Designing a minibinder against a pentatricopeptide repeat protein

The surface this binder covers is made mostly of helices and their connecting loops, with hydrophobic, polar and charged side chains along it. It belongs to a pentatricopeptide repeat-containing protein from Rosaceae, and the sequence here may be just one domain.

The target: MLQMRPLSSVIRFNQVLTQVAKLKHYATVIVLNDQMGLLGIGPNAYTLNIIINCFSHLNQIGFGLSVLGKFFNTLIHGFLLQNREADAVGILNKMMESGTCKPNVVTFGTLIKGLCMKGNNTGSIQLLKKMEEAGCKP

The starting minibinder, 71 residues long: SKEKELKEVEKRIDEKQEEGYKFLLRFSDFAFRLAKNATEEMRKEFNEKIKENERYQDEMEKIVKEYVEVQ

Backbone model:
């Protein structure tokens, strides 16, 4: 069996997201993307760009602080699911440096696990420390 | 042939996807600066980046429709 890239399933999903966005159900798009990730269908660049547009329409020019955190977590998770973990770590580091928003626990855990599986123990330990620093409970 | 046409469209999709990832990385860098100090100039730049995103979505939608029709 020819192993199709996840392109065909992601393409079908993105077509659905596009139609929902055209109906101006922007929050629904974000929820559907979260559910797509839980089902193992990783968002790609097209998906993430649709989602950015939806965040913009939810009346967050410049993204309010609460929405900004969701946006970055969505990006980080999307890059991880596409095996672009170095890019995801870069976004995470900038998010942490800003001090204005926090990655969620699932995103840290997925990043740490992914780095461990690739043998980058130093990177995993650094992220664990950052998770502890950022994960100080409110 | 359909196989050749499909491979060409897939190549265009892959190239456009990489363009999209590069945009996302640039946008994330800008979003951090905006979160730290939102100026009017940066709000204008945010709107321009959103318009760039919309053009990308339109271009990708056209390519994806072509891919689906060939398949």
């Amino acid at each position: 069996m020819l192993q199709m890239r996840p392109l065909s399933s992601v393409i079908r999903f993105n077509q659905v997201l596009t139609q929902v966005a055209k109906l101006k159900h922007y929050a629904t798009v974000i929820v559907l993307n979260d559910q797509m990730g839980l089902l193992g269908i990783g968002p790609n660049a097209y998906t993430l760009n649709i989602i950015i547009n939806c965040f913009s329409h939810l009346n967050q020019i410049g993204f309010g602080l609460s929405v900004l955190g969701k946006f970055f977590n969505t990006l980080i998770h999307g890059f991880l699911l596409q095996n672009r973990e170095a890019d995801a770590v870069g976004i995470l580091n900038k998010m942490m440096e800003s001090g204005t928003c926090k990655p969620n626990v699932v995103t840290f855990g997925t990043l740490i696990k992914g780095l461990c599986m690739k043998g980058n123990n130093t990177g995993s330990i650094q992220l664990l420390k950052k998770m502890e620093e950022a994960g100080c409970k409110p | 042939s359909k196989e050749k046409e499909l491979k060409e469209v897939e190549k265009r999709i892959d190239e456009k996807q990489e363009e999209g990832y590069k945009f996302l990385l640039r946008f994330s860098d800008f979003a951090f600066r905006l979160a730290k100090n939102a100026t009017e100039e940066m709000r204008k730049e945010f709107n321009e980046k959103i318009k760039e995103n919309e053009r990308y979505q339109d271009e990708m939608e056209k390519i994806v429709k072509e891919y689906v029709e060939v398949q």

Every structure and every effect on binding here is computed rather than measured. Each variant is made from the current lead, the best design so far, and compared with it. Swaps are always in the binder.

The starting design has no reliable placement on the target, so we cannot say what its E18, in the first helix, or Y67, in the second, touches. Briefly, what do E18->R and Y67->E together do to binding?

Result: They are predicted to impair it. The variant cannot be placed either, so no contacts explain the loss. We keep the starting design.

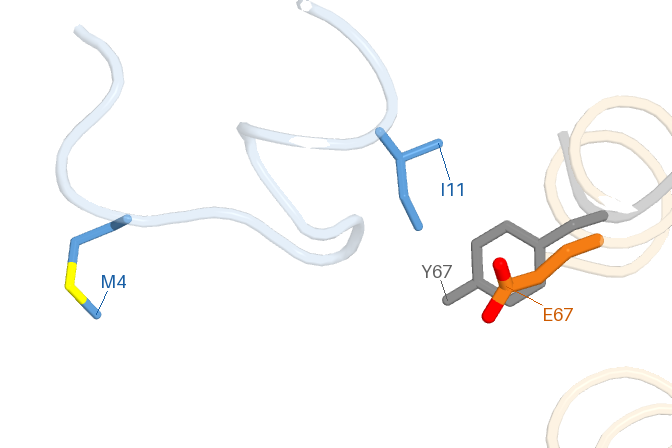
Y67->E near target M4 and I11, with the old side chain gray, the new one orange and target residues blue. Each close-up shows one of several predicted models, with close polar atoms joined by dashes; the text counts only contacts that most of the models share.

Binder F32, in the first helix, likewise has no known partners. Can you tell me whether binding gets worse or better with F32->L?

Result: Better, the prediction says. The binder now takes a definite position, with L32 against target F72, K94, M95 and S98. A smaller aliphatic side chain probably fits where a rigid ring does not. This variant becomes the current lead.

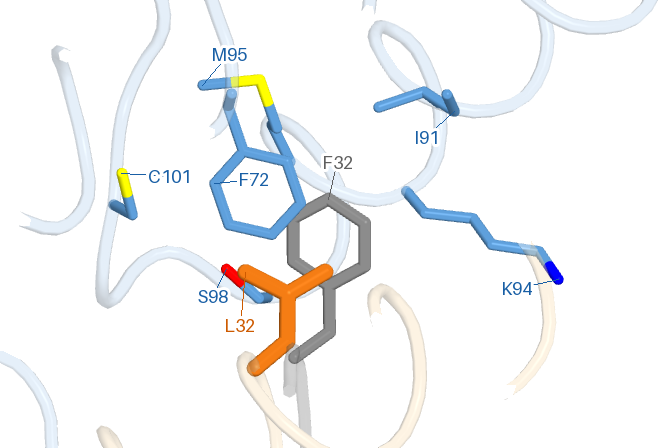
F32->L among target F72, K94, M95 and S98.

While L32 sits in that patch, binder E61, in the second helix, forms a salt bridge with target K22. Do L32->F and E61->K make this a better binder?

Result: No, a far worse one by prediction, and its placement is uncertain again. Restoring the ring undoes the earlier gain, and lysine may repel target K22, though that swap is not tested alone.

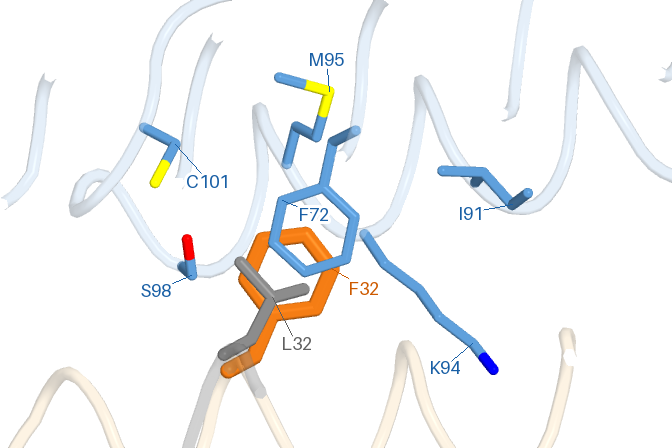
L32->F beside target F72, K94, M95 and S98.

In the current lead, Y67 rests against target I11. What consequence does Y67->F have for binding?

Result: Predicted binding becomes weaker, and the variant has no dependable position. Only a hydroxyl is removed, which suggests that it matters, though the contact with I11 does not tell us why.

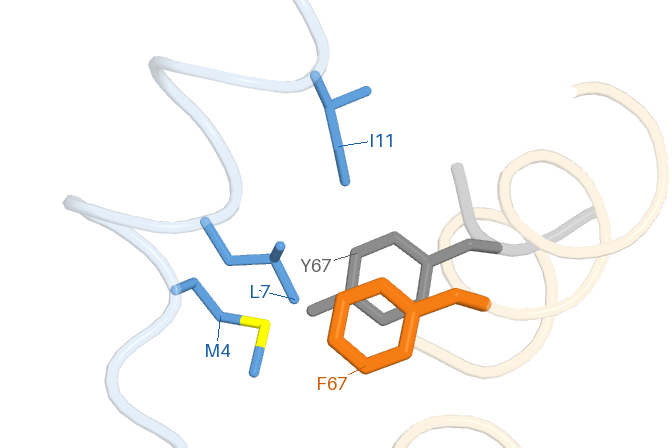
Y67->F near target M4, L7 and I11.

Y21, in the binder's first helix, lies against target N44, A45, F79, Q82 and R84 and hydrogen bonds to the backbone of A45. What about Y21->Q and binding?

Result: It greatly impairs modelled binding, leaving no trustworthy arrangement to inspect. Glutamine can hydrogen bond, but it probably cannot replace the flat packing surface of a ring.

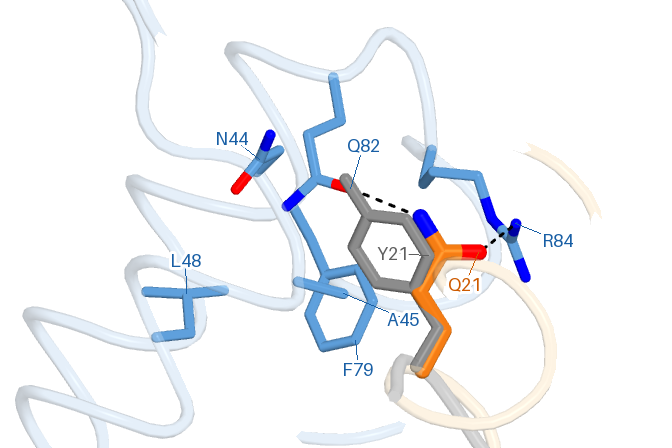
Y21->Q with target N44, A45, F79, Q82 and R84.

In the second helix, binder Q57 touches target I50 and hydrogen bonds to the backbone of target N49. Would you expect worse or better binding with Q57->L?

Result: Much better, as computed. L57 nestles against target Y46, N49, I50 and N53. Binder N53 gains a hydrogen bond to target N53 while losing its packing against target N49, and binder Y21 leaves target N44. Covering this patch with a hydrophobic side chain seems worth more than glutamine's bond. We carry the swap forward.

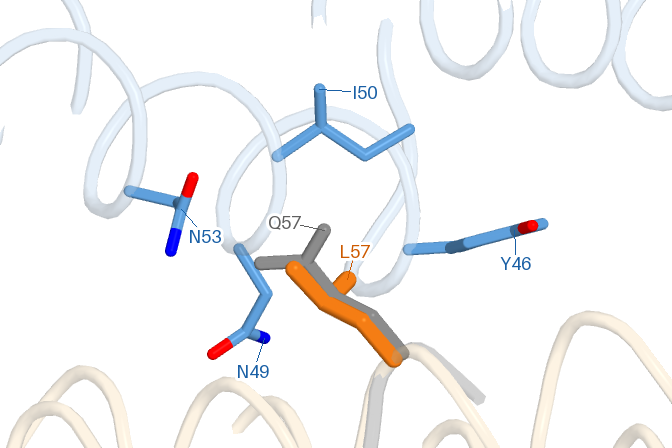
Q57->L among target Y46, N49, I50 and N53.

G20, in the binder's first helix, hydrogen bonds through its backbone to target N49. Does G20->H give us a better binder?

Result: No, it is predicted to be much worse. Histidine touches N49 and bonds to it, but binder L24 loses that residue, and binder N53 loses its hydrogen bonds to target N49 and N53. Despite some new packing elsewhere, the added bulk probably disturbs a close approach that glycine allows.

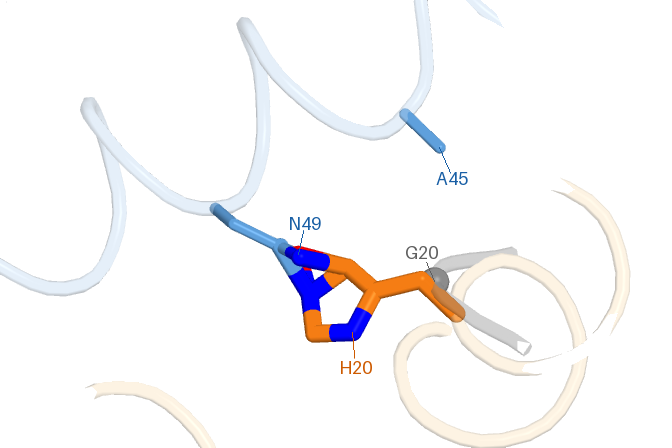
G20->H beside target A45 and N49.

Further along that helix, binder L25 contacts target F79, D87 and I91, and binder S28 contacts target F72. What follows from L25->D with S28->E?

Result: Computed binding becomes far weaker. Both acids form salt bridges with target K94, and E28 meets target F72, L75 and I91. But the leucine's packing disappears, as does the bridge from binder E18 to target R84. Charges beside hydrophobic residues may cost more than they recover, though we cannot divide the blame between the swaps.

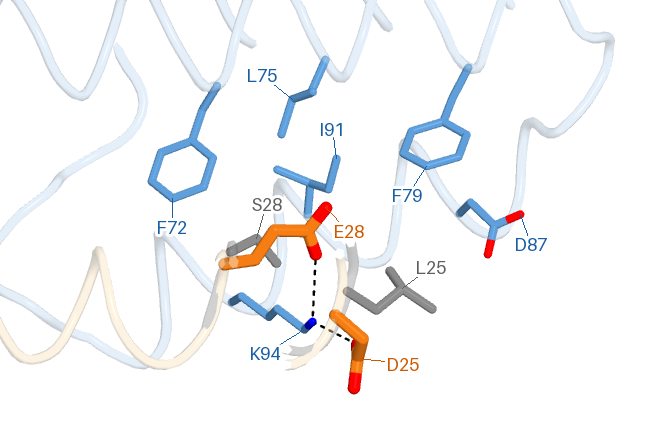
S28->E and L25->D with target F72, F79, I91 and K94.

Return to binder L32, against target F72, K94, M95 and S98. What does L32->V do to binding?

Result: No appreciable effect is predicted. Valine keeps F72 and S98, while binder S28 and the backbone of binder L25 gain hydrogen bonds to target K94, perhaps offsetting the shorter reach. The current lead keeps leucine.

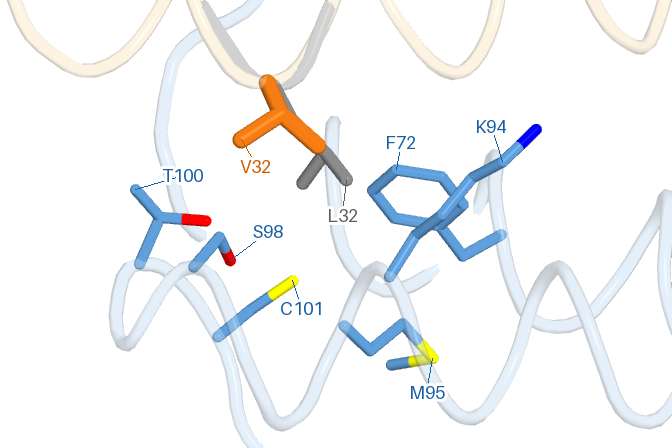
L32->V near target F72, K94, M95 and S98.

In the first helix, binder Q17 touches target N44 and A45 and hydrogen bonds to the backbone of target Y46; binder L34 only grazes target I61 and G62. Is binding worse or better with Q17->M and L34->K?

Result: Far worse, by prediction. Methionine lies against N44, A45 and Y46 without the hydrogen bond, lysine remains peripheral, and binder E54 loses its bond to target N53. These contacts do not clearly explain so large a drop, and either swap could be responsible.

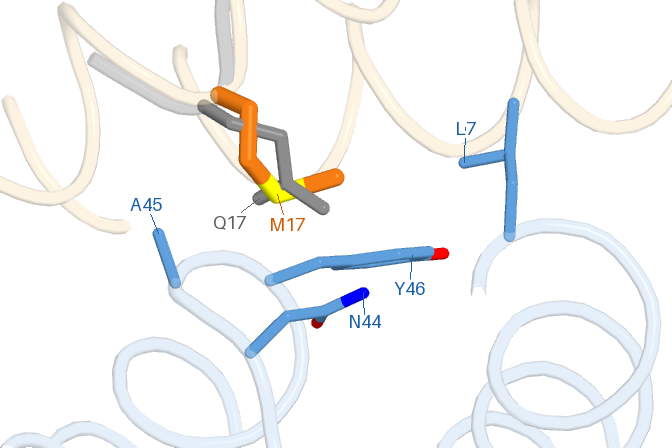
Q17->M beside target N44, A45 and Y46.

Binder Y21 now contacts target A45, F79, Q82 and R84, still bonding to the A45 backbone. Does Y21->H make a better binder?

Result: No, it is expected to bind about the same. Histidine retains A45, F79 and R84 without the backbone bond, and binder E54 gains a hydrogen bond to target H57. Set beside glutamine, this suggests that the ring matters more than the hydroxyl. Tyrosine stays.

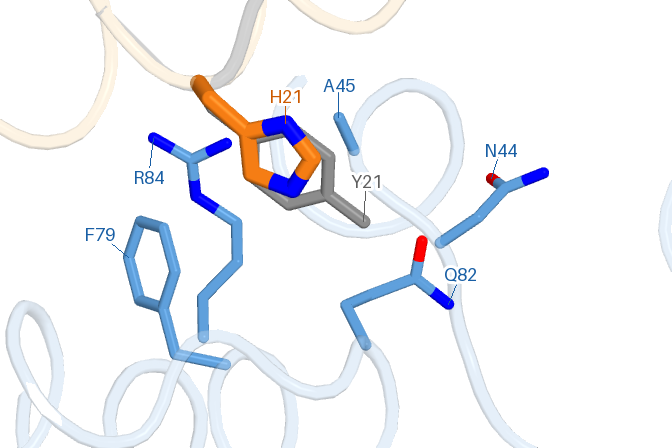
Y21->H with target A45, F79, Q82 and R84.

F27, in the binder's first helix, sits against target I52, I61 and F71. What consequence does F27->W have?

Result: Modelled binding becomes much weaker. Tryptophan keeps I52 and F71 but loses I61, although the second helix gains contacts with target Q60 and H57. The larger ring may fit this hydrophobic patch poorly.

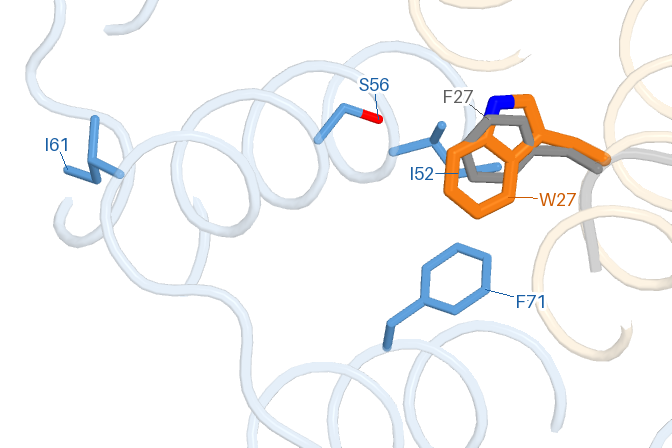
F27->W among target I52, S56, I61 and F71.

Consider binder Q17 again, touching target N44 and A45 and bonded to the Y46 backbone. Briefly, Q17->S and binding?

Result: It improves predicted binding. Serine merely brushes A45, and binder N53 loses hydrogen bonds. Meanwhile binder A31 reaches target F71, binder F46 reaches target Q60, and binder E54 bonds to target H57. A small residue may let the helices settle differently, but the local contacts do not explain the gain. S17 joins the current lead.

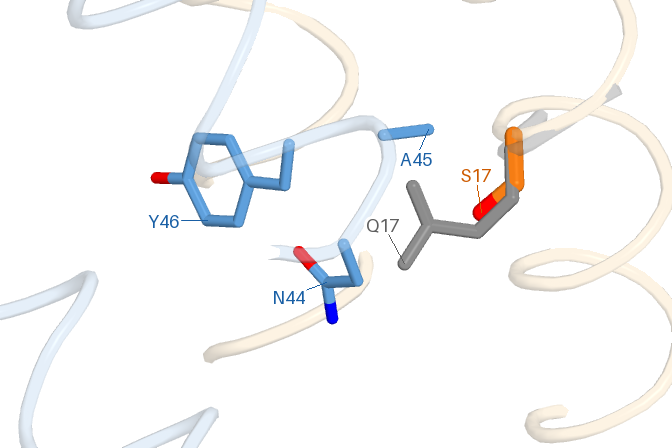
Q17->S beside target N44, A45 and Y46.

Binder K36, late in the first helix, has only glancing contact with target S98 and T100. Can you tell me whether K36->H makes binding worse or better?

Result: Most likely neither, according to the prediction. Histidine just skims T100, and binder A31 slips off target F71. This position probably contributes little, and we keep lysine.

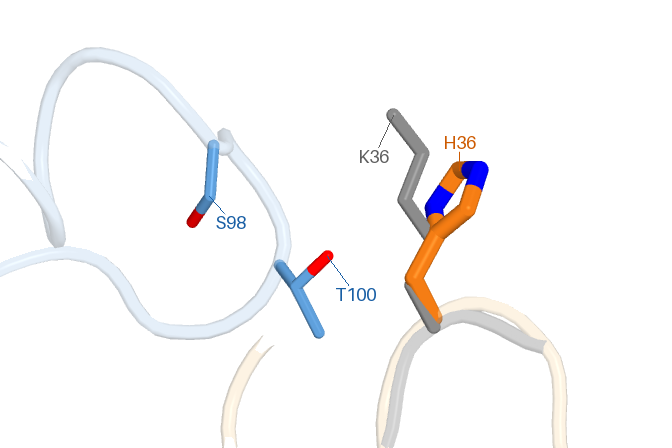
K36->H near target S98 and T100.

In the same helix, binder F23 makes only light contact with target N49. Is the binder any better for F23->N?

Result: No, it is computed to be far worse. Asparagine also grazes N49, but binder Y21 loses its backbone bond to target A45, binder A31 loses target F71, and binder Y67 loses target L7. Nothing local explains this. Perhaps phenylalanine supports the binder's own fold, which asparagine, a poor helix former, would unsettle.

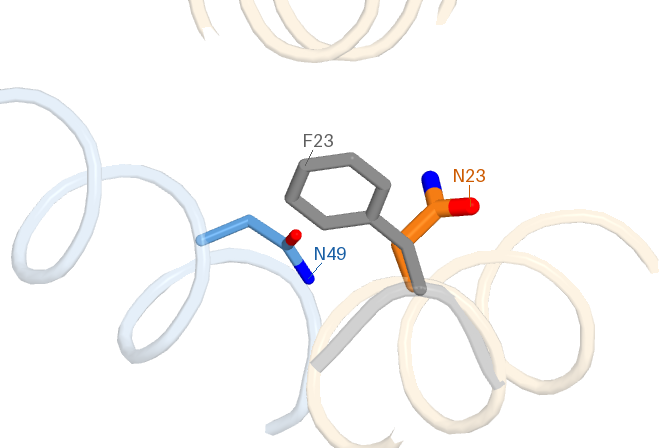
F23->N beside target N49.

Binder S28 and A31, a turn apart in the first helix, touch target F72 and F71 respectively. What happens to binding with S28->A and A31->I?

Result: Predicted binding becomes stronger. Alanine keeps F72, isoleucine spans target F63, F71 and F72, and binder L32 regains target M95. Added hydrophobic surface plausibly suits this aromatic cluster, though neither swap can be credited alone. Both are carried forward.

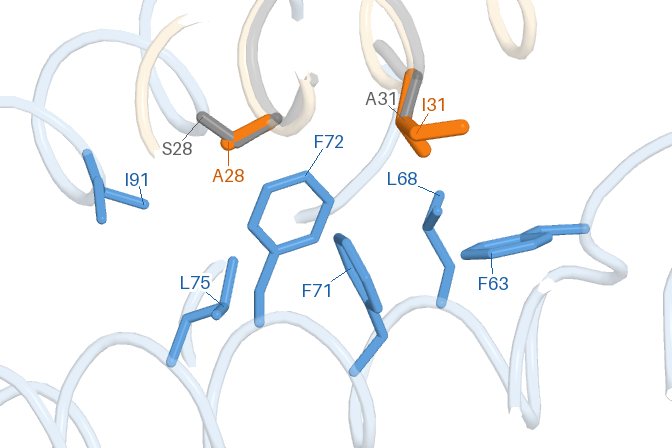
A31->I and S28->A with target F63, F71 and F72.

By now binder Y67 leans on target L7 and I11 and hydrogen bonds to target S8. In short, what does Y67->P do?

Result: It severely impairs computed binding. Proline makes no lasting target contact, binder K65 comes near the like charge of target K22, and binder Y21 loses its bond to target A45. Removing the tyrosine probably costs an anchor, and proline may also distort the helix.

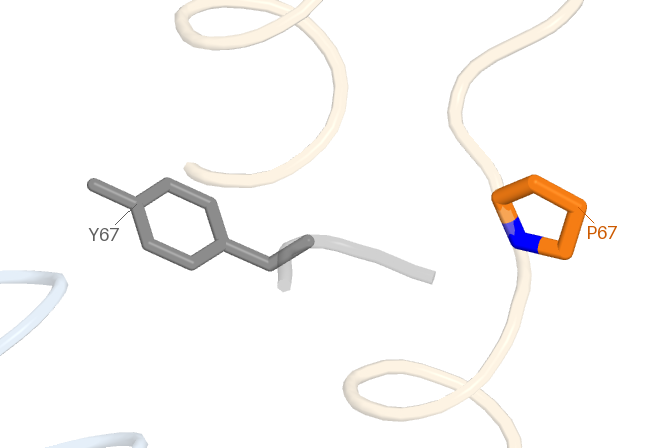
Y67->P, with the old binder laid onto the new pose and no target residue close enough to draw.

Binder L57 covers target Y46, N49, I50 and N53, while binder E61 pairs with target K22. Worse or better, would you say, with L57->E and E61->G?

Result: Much worse, as modelled. Glutamate touches target N49 and I50 and bonds to the latter's backbone, but loses Y46 and N53. Glycine gives up the salt bridge, and binder G20 loses its bond to target N49. A partly buried charge, the missing bridge and a more flexible helix could each contribute.

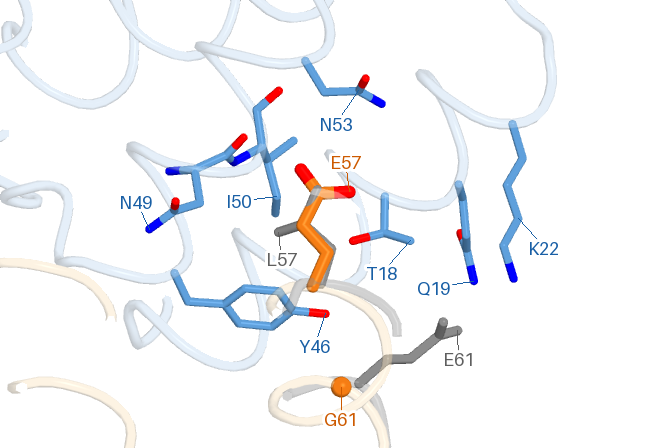
L57->E and E61->G with target K22, Y46, N49, I50 and N53.

Binder L25 still lies against target F79, D87 and I91. Does L25->K make this a better binder?

Result: No, a far worse one is predicted, with no reliable placement. Lysine might seem a partner for D87, but this outcome and the earlier aspartate variant both fit a need for hydrophobic contact with F79 and I91.

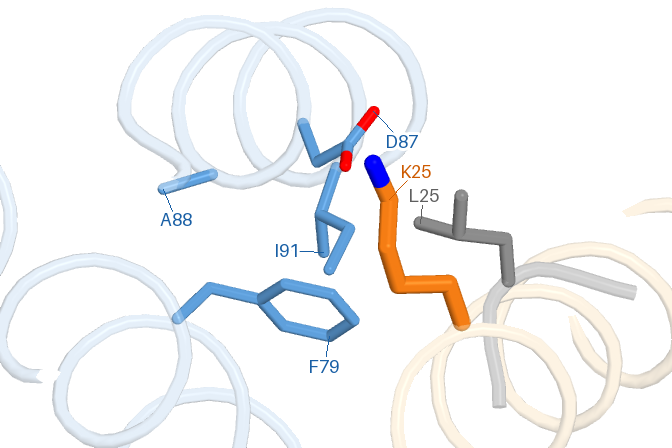
L25->K, with the variant laid onto the earlier design's pose, near target F79, D87 and I91.

The best design therefore carries Q17->S, S28->A, A31->I, F32->L and Q57->L. It is predicted to bind far better than the start, with a confidently modelled interface.

Its sequence: SKEKELKEVEKRIDEKSEEGYKFLLRFADFILRLAKNATEEMRKEFNEKIKENERYLDEMEKIVKEYVEVQ

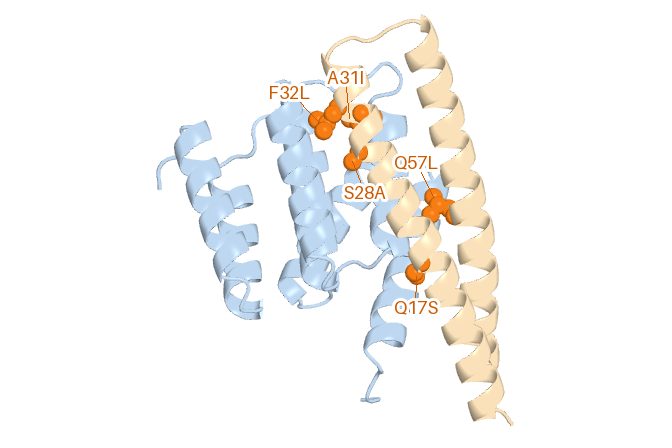
The whole final complex, with the target pale blue, the binder pale orange and side chains that differ from the start as orange spheres.

So what does this target want? Along the binder's first helix, the predictions favor hydrophobic side chains of the right size. That means leucines at 24 and 25 against target F79, phenylalanine at 27 against target I52 and F71, the pairing of A28 and I31 at the aromatic cluster, and leucine or valine at 32. They also favor a ring at binder position 21, either tyrosine or histidine, along with glycine at 20, a small serine at 17 and phenylalanine at 23, which finally rests on target I52.

On the second helix, they favor leucine at 57 against target Y46 and I50, and tyrosine at 67 beside target L7, S8 and I11. In the modelled complex, binder N53 and E54 supply hydrogen bonds, and binder E10, E18, D29 and E61 pair with target R5, R84, K94 and K22 respectively, though none of these is tested alone.

The predictions argue against extra bulk at binder positions 20, 27 and 32, a charge at 25, asparagine at 23, glutamine at 21, and phenylalanine or proline at 67. Acids at 28 and 57 also look unfavorable, although that evidence comes only from paired swaps.